Student: The target is an (Fe-S)-binding protein from Fastidiosibacteraceae, or possibly one domain of it: MVRIKLNDQIITIDTNKLTILECLEQQGIAANFQCRDGVCGTCRCQLISGEVQYTKEPLAFIKEDEVLICIAKTPL

The starting binder is a nanobody: QVQLQESGGGLVQAGGSLRLSCVASGRTSSNNMFVWFRQAPGKERKFVAAILDGRTRFAESVKGRFTISRDNAKNTVHLQMNSLKPEDTAVYYCHSVDQYTYERYWGKGTQVTVSS

Structure prediction before any mutation:
Amino acid sequence: MVRIKLNDQIITIDTNKLTILECLEQQGIAANFQCRDGVCGTCRCQLISGEVQYTKEPLAFIKEDEVLICIAKTPL
Amino acid sequence: QVQLQESGGGLVQAGGSLRLSCVASGRTSSNNMFVWFRQAPGKERKFVAAILDGRTRFAESVKGRFTISRDNAKNTVHLQMNSLKPEDTAVYYCHSVDQYTYERYWGKGTQVTVSS
Repeated sequence: MVRIKLNDQIITIDTNKLTILECLEQQGIAANFQCRDGVCGTCRCQLISGEVQYTKEPLAFIKEDEVLICIAKTPL
Repeated sequence: QVQLQESGGGLVQAGGSLRLSCVASGRTSSNNMFVWFRQAPGKERKFVAAILDGRTRFAESVKGRFTISRDNAKNTVHLQMNSLKPEDTAVYYCHSVDQYTYERYWGKGTQVTVSS
């Protein structure tokens, strides 16, 4: 379980095998992205609580309370 | 403010090479990421390659064919495109992101056309 802040809303997510971005897309929730690769930082959200695993090493810088949702998933 | 100007696009036969340049005017540092995106007609803009402080990342479709470099003294980023294919045809955009301020800048694009 992770909680992120998106568009001034707090969203609770358990991604199973998906990235956070993919999970939001399946639920019809709009999110920002451009590269889907952890590069450009457009998908950056505030991480309210929980831990993430990245599917690849982020290239963009990430602050302690941020997450790149295009390459992040919940741990098992 | 940073302004980005791409150059080096053109018409080339399949299998050929082109070298794109992106010149940044204004203040940049090693903390500016430079990203190449491309957009084919009727399609969404897609990631191609990026460089940040000597570290690079490539889209899978261009790995082994494209390389990226930055000349900090000239404030210029180069995209070397080899073994070009018709599917590489697109407008190529230079993009810069400051990793601390998150300020973003876009160039106006340069057309690359690869003929069969």

Where do they meet?

Tutor: Every structure and outcome here is a computed prediction, with nothing measured. Numbering runs sequentially along each chain, not by an antibody scheme.

The site is mostly two target loops, one carrying Asp37, Val39 and Cys40, the other Glu57, Leu59 and Phe61. The binder's Met33, Phe37, Phe47 and Leu52 supply hydrophobic contacts. Its Arg57 reaches both loops, while CDR3 meets the target's Cys40, Arg44, Phe61 and Glu66.

Student: What happens with Leu52→Trp and Arg55→Ser in the binder's CDR2?

Tutor: The modelled interaction gets much weaker. Leu52 lies against the target's Leu59 and Phe61, and Arg55 against Leu59. The variant has no reliable placement, so its contacts can't tell us which substitution is responsible.

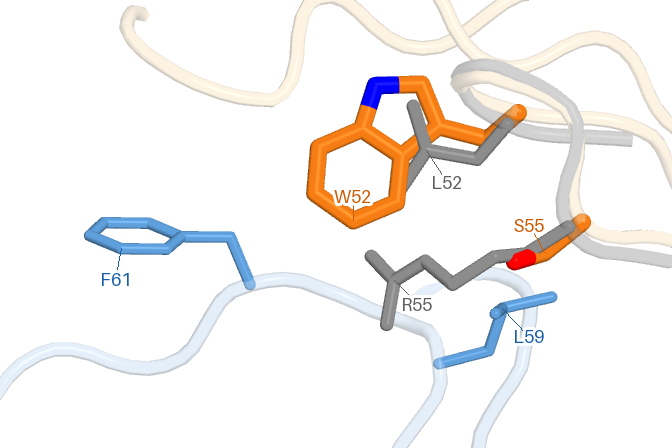
Leu52→Trp and Arg55→Ser near the target's Leu59 and Phe61, with old side chains gray, new ones orange and target residues blue. Dashes in these pictures mark polar contacts in a single prediction; the text follows the consensus of the predictions, so the two can differ.

Student: And Leu52→Asn with Arg104→Ile, in CDR3?

Tutor: Predicted stability is about unchanged, so the starting design stays. Asn52 keeps both of leucine's contacts and adds a hydrogen bond to the target's Leu59 backbone. Ile104 gives up arginine's hydrogen bonds to the target's Cys40 and Gly41 backbone, but also removes a positive charge near its Arg44. Gains and losses may cancel.

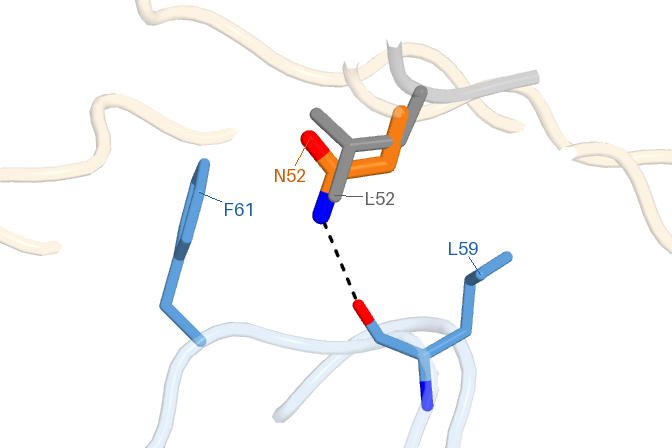
Leu52→Asn beside the target's Leu59 and Phe61.

Student: What about Arg55→Ser alone?

Tutor: It is predicted to destabilize the complex. Arginine's long side chain rests on the target's Leu59, which serine hardly reaches. Losing that cover is the likely cost.

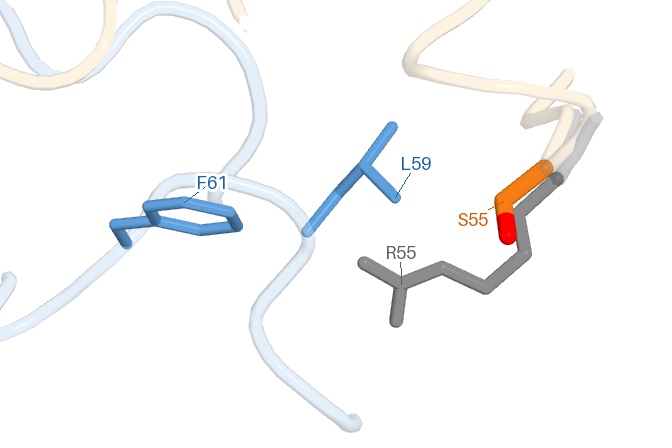
Arg55→Ser near the target's Leu59 and Phe61.

Student: How does Gly54→Ser, also in CDR2, fare?

Tutor: The modelled interaction gets stronger, making this the best design so far. Neither residue has a lasting contact with the target. Elsewhere, the binder's Ala50 takes over from its Val35 against the target's Val39, and its Tyr102 stops packing against the target's Glu66. Serine might restrain the loop, but the contacts don't explain the gain.

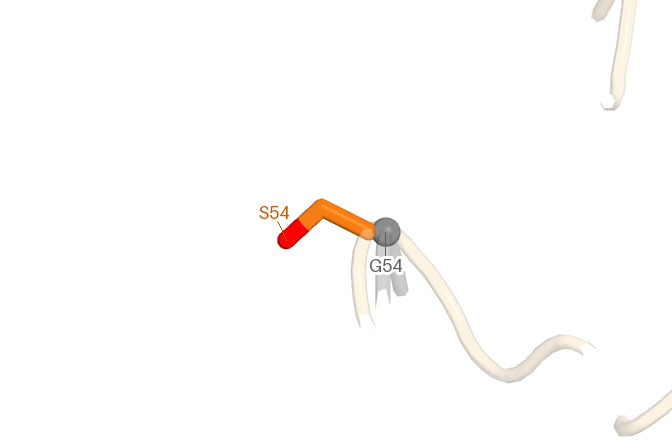
Gly54→Ser, with no target residue close enough to draw.

Student: With Ser54 in place, what do Phe58→Tyr and Arg104→His do?

Tutor: They weaken the modelled interaction. Position 58 in CDR2 makes no steady contact either way. Arg104 now hydrogen-bonds to the target's Thr42 and Cys40 backbone, whereas the shorter histidine only grazes them. That may be the cost, though the tyrosine could contribute.

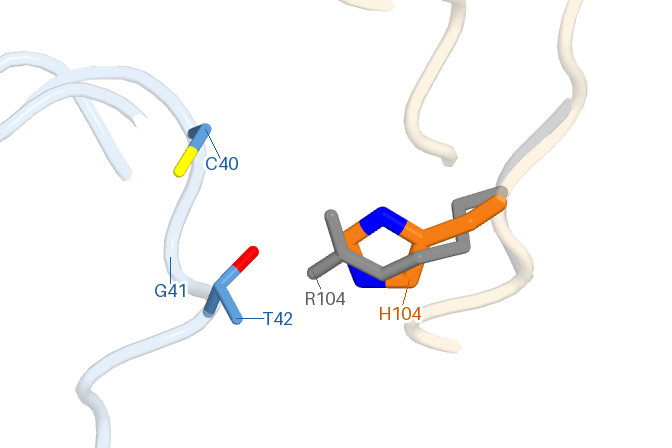
Arg104→His beside the target's Cys40, Gly41 and Thr42.

Student: And Arg55→His with Arg57→Tyr, both in CDR2?

Tutor: That pair is predicted to destabilize the complex greatly, leaving no dependable pose. In the best design so far, Arg55 forms a salt bridge with the target's Glu57. The binder's Arg57 forms another with the target's Asp37 and hydrogen-bonds to the backbone of both acidic residues. Tyrosine is neutral and histidine mostly so, which would make them poor partners here.

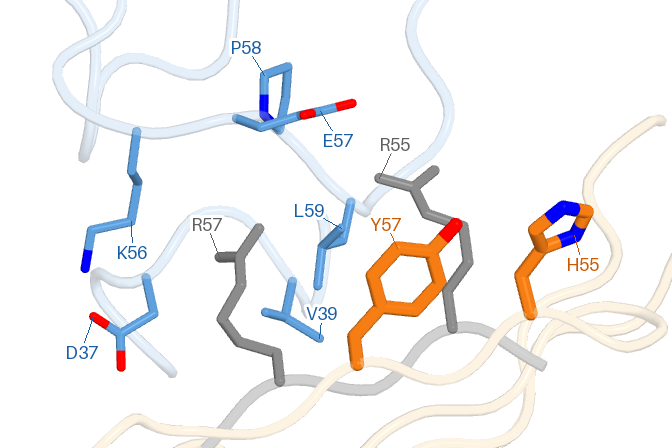
Arg55→His and Arg57→Tyr near the target's Asp37, Val39, Glu57 and Leu59.

Student: What about Met33→Ser in CDR1 with Gln99→Phe in CDR3?

Tutor: The modelled interaction becomes far weaker. Met33 sits against the target's Val39, Leu59 and Ala60, a hydrophobic patch that small, polar serine scarcely touches. Phe99 still contacts the target's Phe61 but cannot make glutamine's side-chain hydrogen bonds, and the bond to Phe61's backbone goes. Either loss could matter.

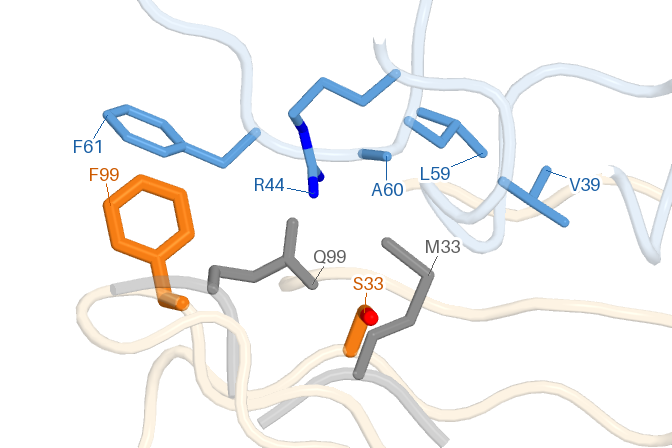
Met33→Ser and Gln99→Phe near the target's Val39, Leu59, Ala60 and Phe61.

Student: Suppose we take Arg55→Gly and Arg104→Tyr?

Tutor: Predicted stability drops sharply. Gly55 loses the salt bridge to the target's Glu57 and most of the contact with Leu59, which the binder's Leu52 also leaves. Tyr104 finds no steady partner to replace arginine's hydrogen bonds. Two separate parts of the interface loosen together.

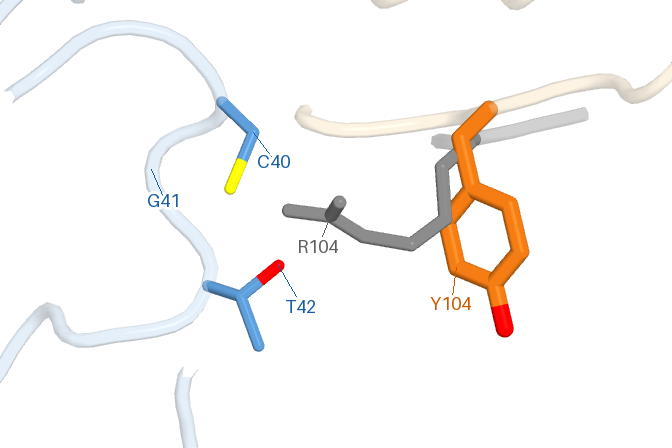
Arg104→Tyr near the target's Cys40, Gly41 and Thr42.

Student: What does Arg57→Glu do by itself?

Tutor: It makes the modelled interaction much weaker, and no trustworthy pose emerges. Arginine donates hydrogen bonds to the target's backbone and pairs with its Asp37. Glutamate cannot donate those bonds and would probably repel that aspartate.

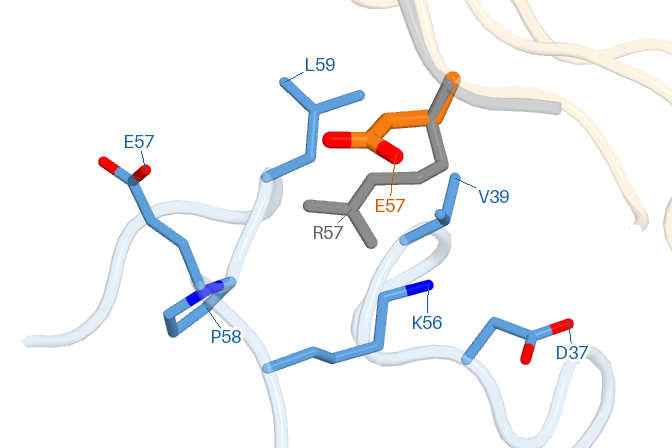
The binder's Arg57→Glu near the target's Asp37, Val39, Glu57 and Leu59.

Student: And Met33→Pro with Glu103→Gly in CDR3?

Tutor: A large destabilization is predicted. Pro33 only brushes the target's Val39 and loses Leu59 and Ala60. Position 103 has no steady contact before or after, yet the binder's Gln99 and Arg104 each lose a hydrogen bond to the target's backbone. Proline and glycine both alter backbone flexibility, so either might disturb the loops.

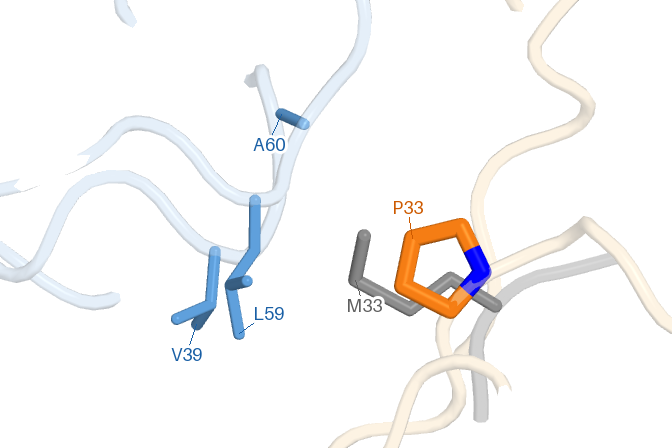
Met33→Pro beside the target's Val39, Leu59 and Ala60.

Student: How about Leu52→Met and Arg57→Lys?

Tutor: The modelled interaction weakens greatly. Methionine stays hydrophobic and lysine stays positive, but the variant cannot be placed with confidence. Leucine's fit against the target's Leu59 and Phe61, or arginine's network around Asp37, may depend on shape as well as chemistry.

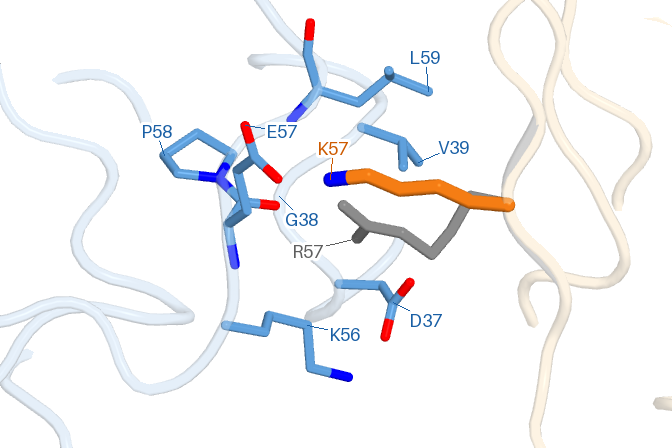
The binder's Arg57→Lys, laid onto the earlier design's pose, near the target's Asp37, Val39, Glu57 and Leu59.

Student: What comes of Asn32→Tyr and Met33→Ile in CDR1?

Tutor: They are predicted to stabilize the complex, and this becomes the best design so far. Ile33 keeps the target's Val39 and Leu59 covered, though not Ala60. Position 32 has no steady contact either way. The binder's Val35 regains the target's Val39, and its Tyr102 packs against the target's Lys63 and Glu66. Isoleucine plausibly suits the hydrophobic patch, but the credit belongs to the pair.

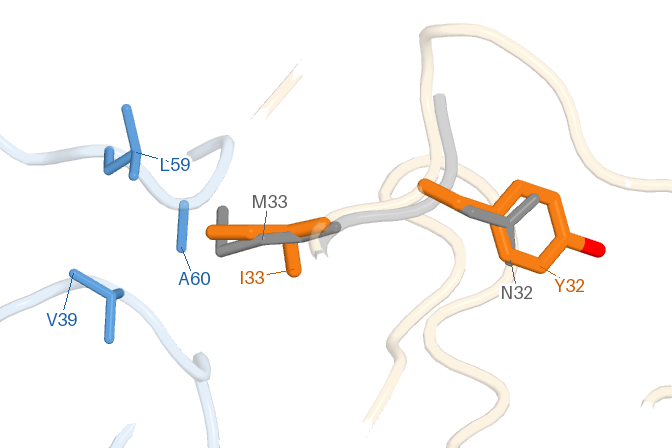
Asn32→Tyr and Met33→Ile near the target's Val39, Leu59 and Ala60.

Student: On that background, what do Leu52→Trp and Arg55→Ser give?

Tutor: A far weaker modelled interaction, again without a reliable pose. Serine would forfeit Arg55's salt bridge to the target's Glu57 and its cover of Leu59. Since Ser55 alone is unfavorable in the starting design, we can't pin this on tryptophan.

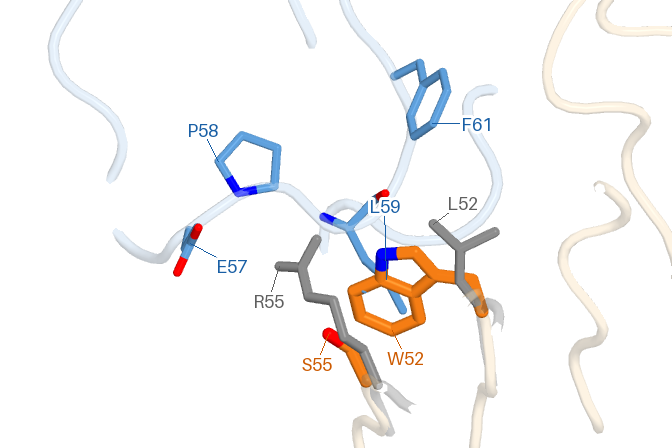
Leu52→Trp and Arg55→Ser, laid onto the earlier design's pose, near the target's Glu57, Leu59 and Phe61.

Student: And Arg57→Lys on its own?

Tutor: It is predicted to destabilize the complex. Lysine keeps the hydrogen bonds to the backbone of the target's Asp37 and Glu57, and touches Val39 and Leu59. However, it loses the salt bridge and packing with Asp37. Arginine's broad guanidinium group seems able to serve several partners at once in a way lysine's single amine cannot.

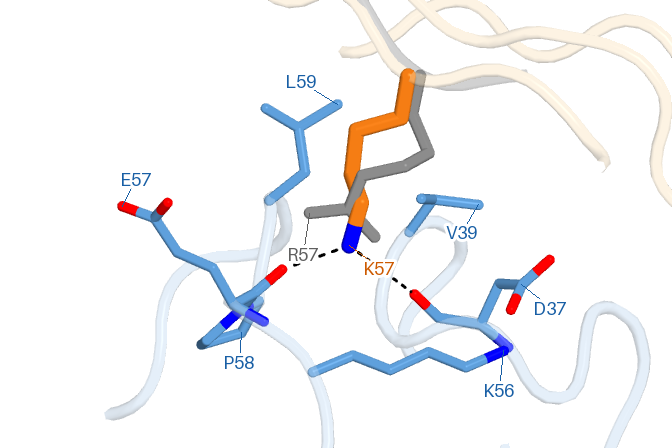
The binder's Arg57→Lys near the target's Asp37, Val39, Glu57 and Leu59.

Student: What about Leu52→Ser with Arg55→Trp?

Tutor: The modelled interaction gets much weaker, and the binder's placement is uncertain. Serine probably offers too little surface to the target's Leu59 and Phe61, while tryptophan cannot form a salt bridge with its Glu57.

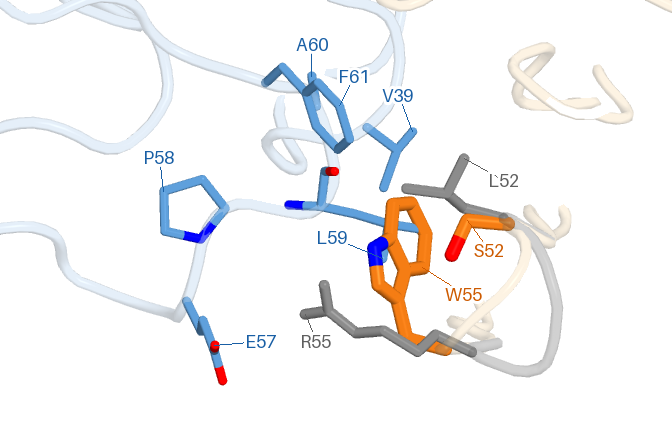
Leu52→Ser and Arg55→Trp, laid onto the earlier design's pose, near the target's Glu57, Leu59 and Phe61.

Student: And Leu52→Trp with Asp53→Arg in CDR2?

Tutor: This pair strengthens the modelled interaction and becomes the best design so far. Trp52 gives up the target's Leu59 but lies against Phe61, an aromatic partner. Position 53 has no steady contact before or after. The binder's Arg57 regains Leu59, and its Gln99 adds a hydrogen bond to that residue's backbone and a contact with the target's Ala60. So tryptophan can fit here with Arg55 retained, although its contribution can't be separated from Arg53's.

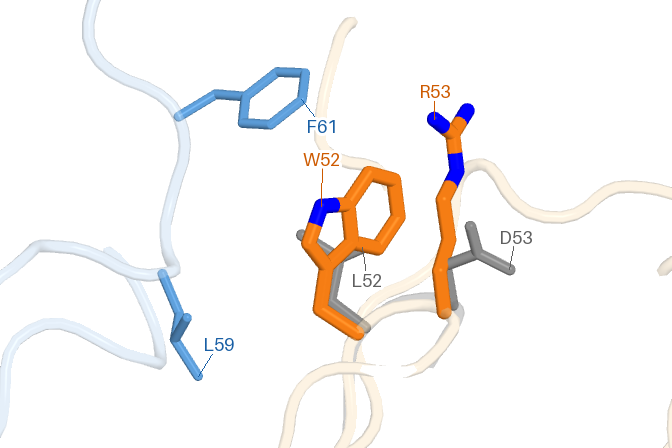
Leu52→Trp and Asp53→Arg near the target's Leu59 and Phe61.

Student: From there, what do Ile33→Ser and Arg104→His do?

Tutor: They are predicted to destabilize the complex severely. Ser33 loses the target's Leu59 and hardly reaches Val39, while His104 drops the hydrogen bonds to its Cys40 and Thr42. The binder's Arg57 also loses packing against the target's Asp37 and Leu59, suggesting that the disturbance spreads.

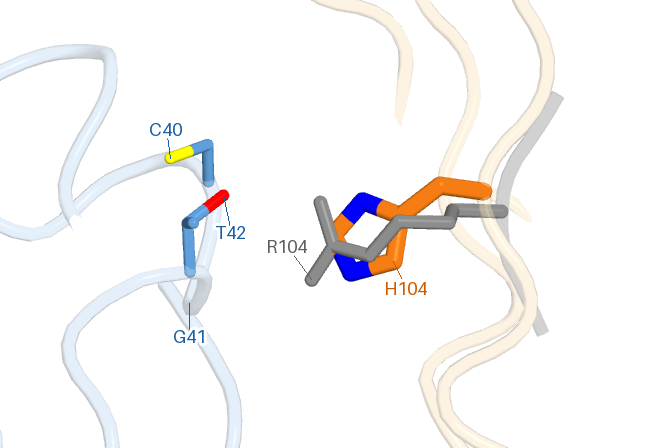
Arg104→His beside the target's Cys40, Gly41 and Thr42.

Student: Which design is best overall?

Tutor: The one carrying Asn32→Tyr, Met33→Ile, Leu52→Trp, Asp53→Arg and Gly54→Ser. Its modelled interaction is much stronger than the starting design's, and its interface is confidently predicted.

Its sequence is: QVQLQESGGGLVQAGGSLRLSCVASGRTSSNYIFVWFRQAPGKERKFVAAIWRSRTRFAESVKGRFTISRDNAKNTVHLQMNSLKPEDTAVYYCHSVDQYTYERYWGKGTQVTVSS

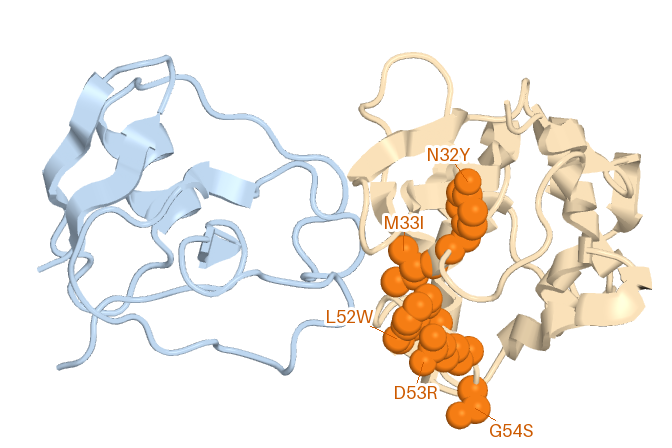
The whole final complex, with the target pale blue, the binder pale orange and side chains that differ from the start as orange spheres.

Student: So what does this target want from a binder?

Tutor: The predictions favor arginine at binder positions 55 and 57, facing the target's Glu57 and Asp37. They favor a sizeable hydrophobic residue such as isoleucine at 33, over the target's Val39 and Leu59, and a side chain at 52 that reaches its Phe61, such as tryptophan alongside Arg53.

The binder's Gln99 and Arg104 supply hydrogen bonds to the target's backbone, though Ile104 is tolerated together with Asn52. Its Phe37, Phe47, Tyr100 and Tyr102 add aromatic contacts, but are never varied. Tyr32, Arg53 and Ser54 accompany predicted gains without steady target contacts.

The predictions disfavor designs with serine or proline at 33, or histidine or tyrosine at 104, although these always come with another substitution. The clearest things to avoid are shrinking Arg55 and replacing Arg57, even with lysine and especially with a negative charge.